# A helical minibinder against a CENP-V/GFA domain protein

A phenylalanine at the very end of the target chain offers an aromatic ring to an approaching binder. The rest of the site combines leucine-rich strands with loops bearing arginines. The target is a CENP-V/GFA domain-containing protein from Devosiaceae, and the binder is a 64-residue, three-helix protein.

Target sequence: MPTLSLDETANCACGAVSLRIEGPVLSMLVCSCLDCRKATGTGHSAVILMSTDAVEISGDVKGHTRKAASGSEITRNFCPECGTPLFARTARAPLLALIPAGLFDNPDWFAPRQAIFSRTHLQWDTLNEALPQYDTYRDTGGF

Starting binder: DEFERLAIRMFVEFTKKGTSPEEAKRRFKKALEEYLKENPGANVEDMKFIVSILLQQIEYNANN

In silico complex, binder last:
Amino acid sequence: MPTLSLDETANCACGAVSLRIEGPVLSMLVCSCLDCRKATGTGHSAVILMSTDAVEISGDVKGHTRKAASGSEITRNFCPECGTPLFARTARAPLLALIPAGLFDNPDWFAPRQAIFSRTHLQWDTLNEALPQYDTYRDTGGF
Amino acid sequence: DEFERLAIRMFVEFTKKGTSPEEAKRRFKKALEEYLKENPGANVEDMKFIVSILLQQIEYNANN
């Protein structure tokens, strides 16, 4: 199976900020934690993880930092002109960028392999039943 | 941090070479153990977190 690699441009709604994304996708996931629900205004976040080296930003972004459910700080960056969420960084893994799948015009390649924080999942928020479900994070004990 | 950078580089190498999930897991485990010997104060949970993310994607690529 070929590795998913992107060569894409994603723009905020007003066009003032663009992300050039070039490189392998490190992960794809959905998260139903309360922070993600508040950040998206819906039942879950849906993100890809990229190396920060694979992401080039054009335009001005504004960030807001808070402590995530994990206890680690997360900074969510958005377009200050239109409010479009663009990417997040976590202090736990500073070389990763979390990019909303919905930021891309045609994210047909988005195929998340896990749903995390399922214990806060909302009944009306239908997720693919075949996804591996985790109460919080994937268990690393068998590693 | 240095382990995160190493793990991402290993991921890129494994995906280019088509490394099996079992071999990737073995090599990530070895790299984690070796890094801890040289860096006894390292945050093991953060290191495991990065590896688990990357291994999951390698498993996905191999099965799809």

All structures and binding outcomes here come from computational prediction, and none is measured. Mutations always refer to the binder, and each round is compared with the baseline, the best design up to that point.

## Helix 3 and the margins of the site

In round 1, the T15V+I53K variant's predicted binding falls far below the baseline, and the mutations are dropped. Originally, binder T15 rests on target T3 and binder I53 on target L49, but the variant has no reliable bound arrangement. A charged lysine facing a leucine is a plausible cause, although T15V may contribute.

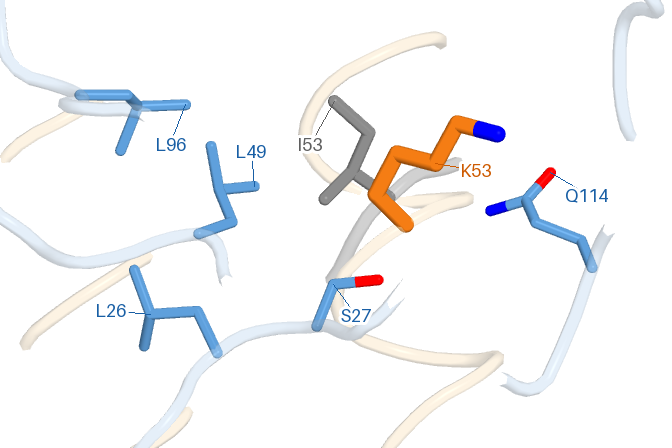
I53K near target L26, L49 and L96, with the old side chain in gray, the new one in orange and target residues in blue. In every panel, a dashed line is a polar contact in that particular model; the description keeps to bonds found in a majority of the models.

In round 2, the F28L+E45K+L55A variant's computed affinity is on par with the baseline, which stays. Binder L55 loses its packing against target F143, position 28 loses a faint contact with that ring, and position 45 only grazes target R92 with either charge. The salt bridge from binder E59 to target R138 also disappears. These contacts appear dispensable in this setting.

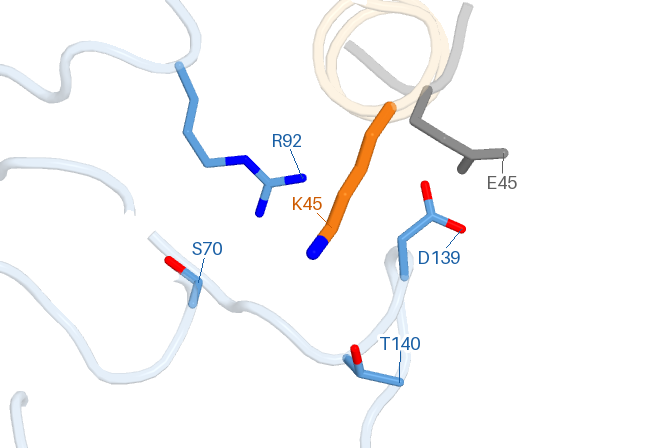
E45K beside target S70, R92, D139 and T140.

## The surface around target R113 and R138

In round 3, the Y60W variant shows greatly improved predicted binding and becomes the baseline. Both aromatic side chains pack against target R113, and a backbone hydrogen bond appears between binder S52 and target R138. This single mutation accounts for the gain, probably because the larger indole ring covers more of the arginine's aliphatic stem and flat, charged head.

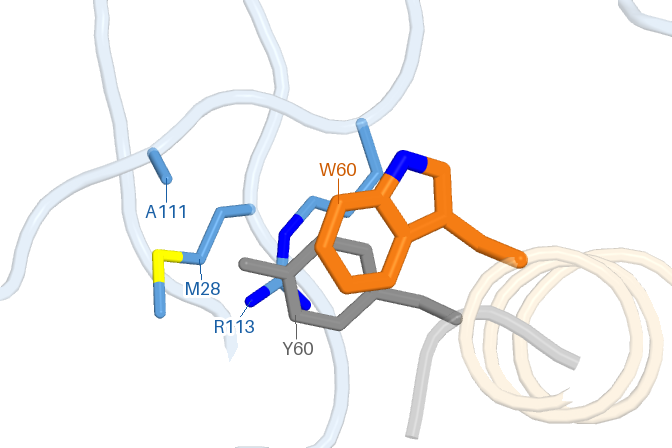
Y60W with target M28, A111 and R113.

In round 4, Q56N+Q57E is predicted to stabilize the complex, and both mutations are carried forward. Shortening binder residue 56 removes hydrogen bonds to target Q114 and the R113 backbone, leaving its packing on R138. Binder E57 keeps the glutamine's contact with target R113, adds a salt bridge to it and reaches target L26. Elsewhere, binder F11 gains contact with target T3, while binder S52 and N61 gain hydrogen bonds to target R138 and M1, respectively. Neither mutation can be credited alone.

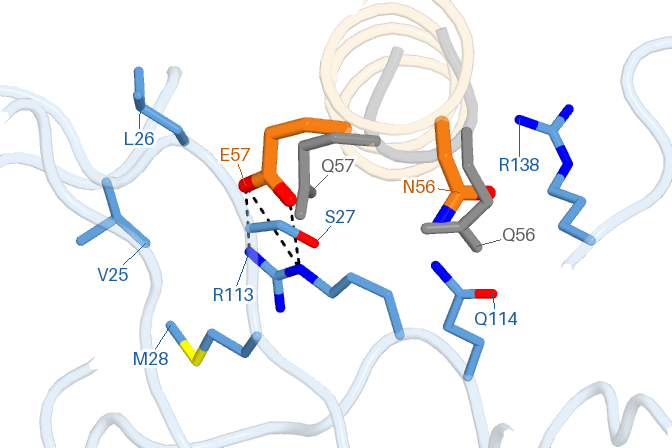
Q56N+Q57E among target L26, R113, Q114 and R138.

In round 5, the I50L+E59F+N61E variant underperforms the baseline by a wide margin in predicted binding and is discarded. Binder residue 50 still packs on target L96, but F59 gives up the salt bridge to target R138 and hardly reaches it. Binder E61 exchanges hydrogen bonds to target M1 and T3 for packing on M1 and a salt bridge to R113. Binder S52 also loses its bonds to target R138. Disruption around that arginine may outweigh the new charge pair, though altered shape at position 50 could also matter.

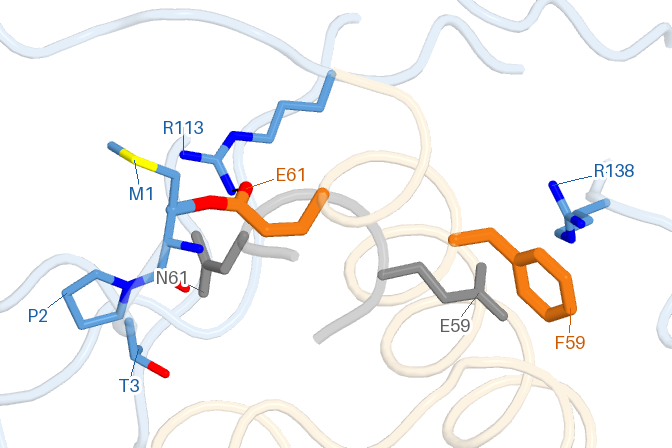
N61E and E59F with target M1, T3, R113 and R138.

## The target's R92–L96 loop and nearby strands

In round 6, the E4Q+F49M+N56Q variant's computed affinity matches the baseline, and it is not adopted. Binder Q4 still hydrogen-bonds to the target backbone, now at R92 and L95 instead of L95 and L96. Binder M49 keeps the phenylalanine's contact with target R92 but loses A93 and Y137, while Q56 restores a hydrogen bond to target Q114. Gains and losses may cancel.

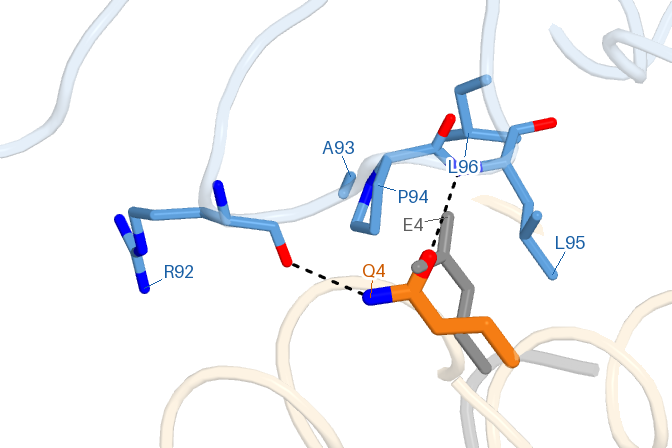
E4Q against the target segment from R92 to L96.

In round 7, the R5Q+I53L variant shows essentially unchanged predicted binding, so the baseline stands. Binder residue 5 packs on target L95 as either arginine or glutamine. Binder L53 retains the contact with target L49 and adds S27. Together with round 1, this suggests that position 53 accepts a different shape if it stays nonpolar.

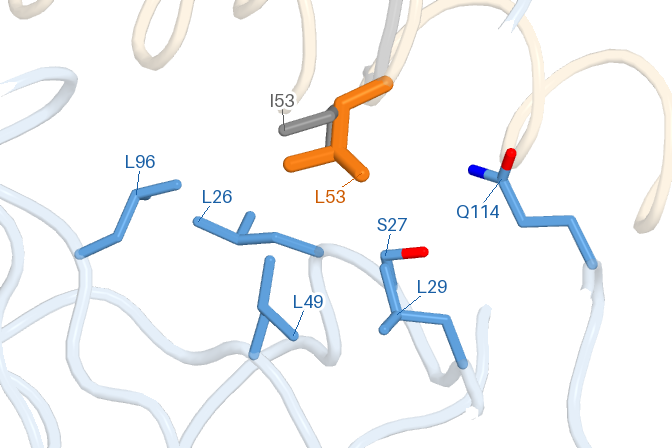
I53L near target L26, S27, L49 and L96.

In round 8, D46N leaves the modelled stability of the complex about the same and is not kept. The asparagine packs on target R92 as the aspartate does, but cannot form its salt bridge. That charge pair evidently adds little to the prediction, perhaps because water competes for it.

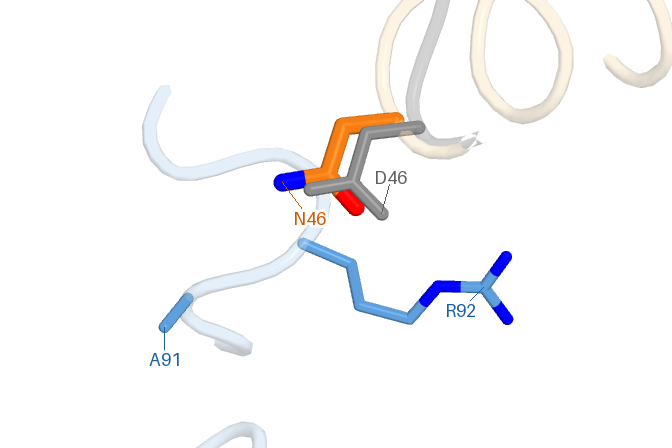
D46N next to target A91 and R92.

## Contacts around the target's two termini

In round 9, the K25M+L54K+N61Q variant's predicted binding is far weaker than the baseline's, and it is set aside. Binder residue 25 loses its packing on target F143, and residue 54 loses target L26. Binder Q61 only brushes target M1, without the asparagine's hydrogen bonds to M1 and T3, and the bonds from binder S52 to target R138 vanish. Placing a charge opposite L26 is a likely liability, but this combination does not isolate it.

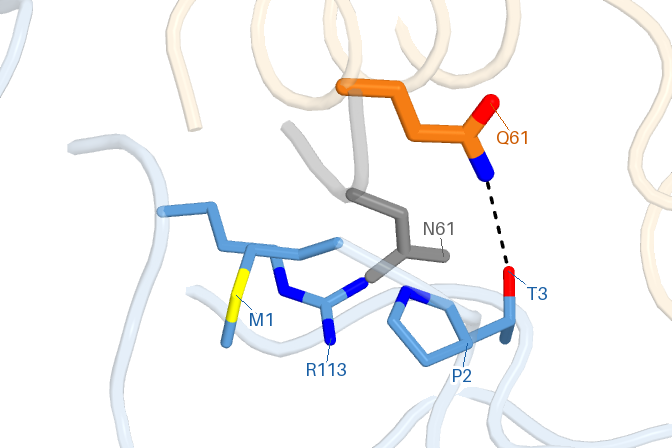
N61Q with target M1, P2, T3 and R113.

In round 10, the N56R+N61L variant's computed affinity is level with the baseline, which remains. Binder R56 keeps contact with target R138 and adds Y134, at the price of bringing two positive charges together. Binder L61 replaces the hydrogen bonds to target M1 and T3 with packing on T3. Losing those bonds is therefore unlikely to explain rounds 5 and 9 by itself.

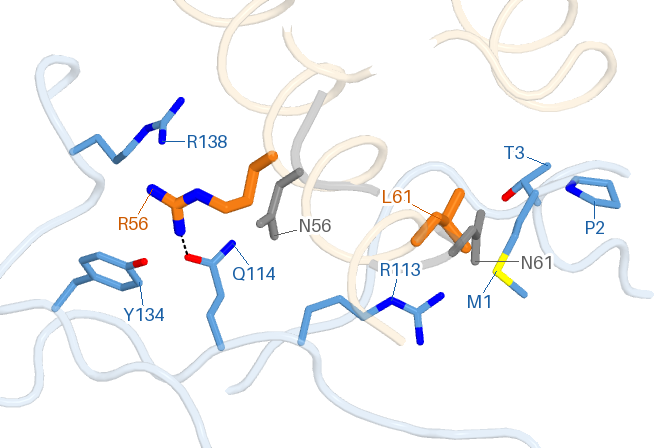
N56R+N61L with target M1, T3, Y134 and R138.

In round 11, the F11W+K48Y+E59W variant shows reduced predicted binding and is not retained. Binder W11 adds target P24 to existing contacts with T3 and L26, and Y48 adds target T140 to F143. However, binder W59 trades the salt bridge to target R138 for a glancing contact with P132, and binder S52 again loses its bonds to R138. The extra aromatic packing apparently fails to compensate, even with a new hydrogen bond from binder N56 to that arginine.

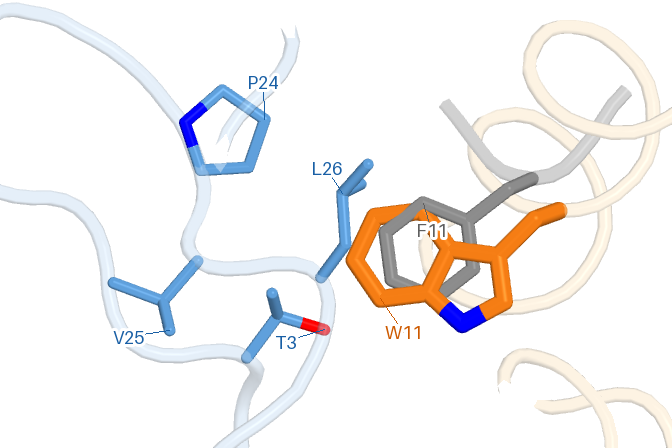
F11W against target T3, P24, V25 and L26.

## Helix 1 and the central contacts

In round 12, D1S has no appreciable effect on the predicted stability of the complex and is not carried forward. Aspartate and serine both merely skim target P94 and L95, which probably leaves the charge at this end of the binder little to influence.

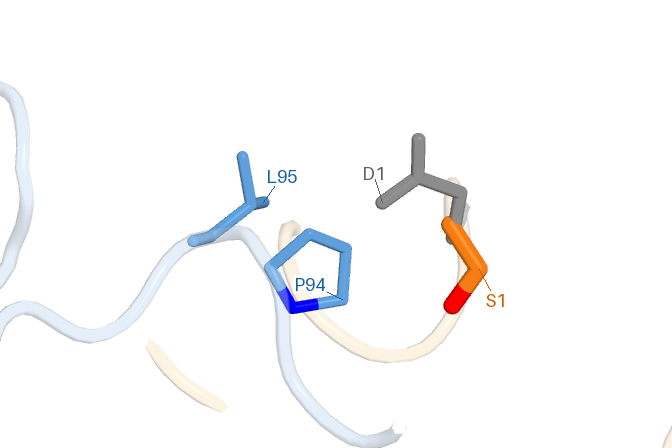
D1S near target P94 and L95.

In round 13, the I8N+F49D+W60Y variant's predicted binding drops far below the baseline, and it is discarded. In the baseline, binder I8 packs on target L26, binder F49 on target R92, A93 and Y137, and binder W60 on target R113. The variant yields no dependable placement on the target. It reverses the gain of round 3 and makes two nonpolar contacts polar, so all three mutations may contribute.

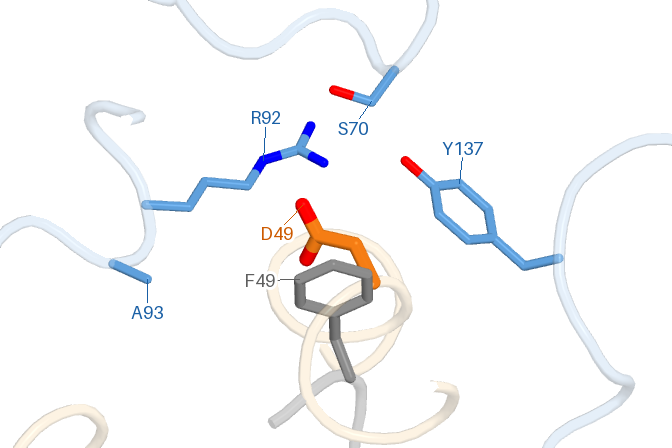
F49D with target S70, R92, A93 and Y137.

In round 14, the K16A variant's computed affinity is comparable to the baseline's, and the lysine stays. Neither side chain makes a persistent contact with the target, consistent with a position outside the interface.

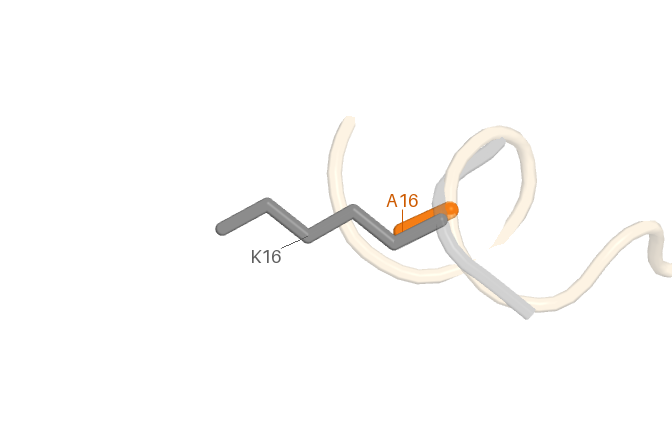
K16A, with no target residue close enough to be drawn.

## The target's L26–S27 strand and terminal ring

In round 15, the L32K+V51L+E57S variant shows improved predicted binding and becomes the baseline. Binder residue 32, previously without a lasting target contact, now packs on target F143, plausibly through lysine's aliphatic stem. Binder L51 maintains the valine's contact with that ring. Binder S57 gives up packing on target L26 and R113, along with the R113 salt bridge, but hydrogen-bonds to the L26 backbone and packs on S27. Helix 1 exchanges contacts with target T3 for L4 and P24. A short hydroxyl side chain may suit the strand, though the gain belongs to the combination.

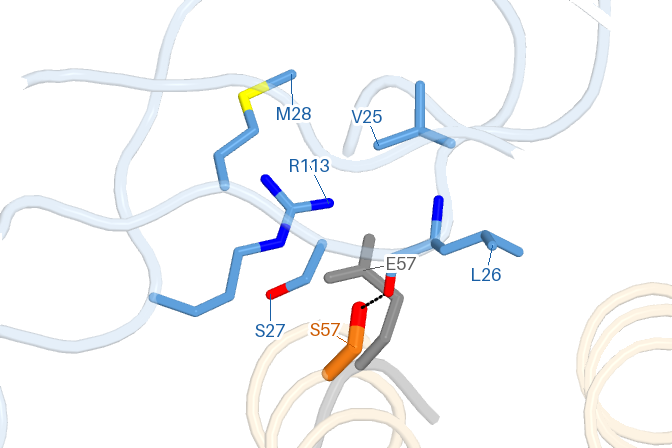
E57S with target L26, S27 and R113.

In round 16, I50L+S57E is predicted to destabilize the complex and is not kept. Binder L50 still packs on target L96. Binder E57 recovers the salt bridge to target R113 but loses the hydrogen bond to the L26 backbone, and helix 1 returns to target T3 from L4 and P24. This fits a preference for serine at 57, although I50L, also present in round 5, could be responsible.

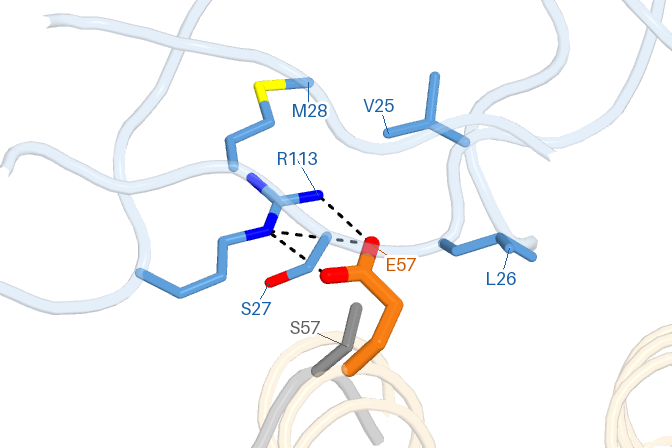
S57E with target L26, S27 and R113.

## The resulting complex

The best design is the round 15 variant, which carries L32K+V51L+Q56N+Q57S+Y60W relative to the start. Its predicted binding is far better than the starting design's, and its interface is modelled with confidence.

Final binder: DEFERLAIRMFVEFTKKGTSPEEAKRRFKKAKEEYLKENPGANVEDMKFILSILLNSIEWNANN

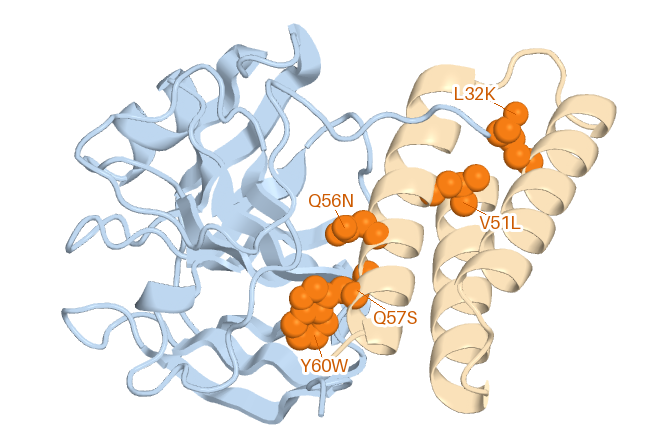
The whole final complex, with the target in pale blue, the binder in pale orange and side chains that differ from the start as orange spheres.

## What this target wants from a binder

The predictions most clearly favor tryptophan at binder position 60, lying against target R113 and, in the final design, P2 and A111. They also favor nonpolar side chains at binder positions 8, 49, 53 and 54, which cover target L26, L49 and the R92–A93 loop segment. Isoleucine is the safer choice at 50, opposite target L96.

With less certainty, they favor serine at 57 for the target L26 backbone, and leucine at 51 with lysine at 32 around target F143. Binder S52 and E59 are worth preserving near target R138, although the E59 salt bridge can disappear without a predicted penalty. Binder positions 1, 16 and 46 tolerate the single mutations tried, and 56 accepts several polar side chains.

The mutations to avoid, on the evidence of combined variants, are charged or polar residues at the nonpolar contacts and bulky aromatics at 59. An added salt bridge is not enough by itself to expect tighter binding.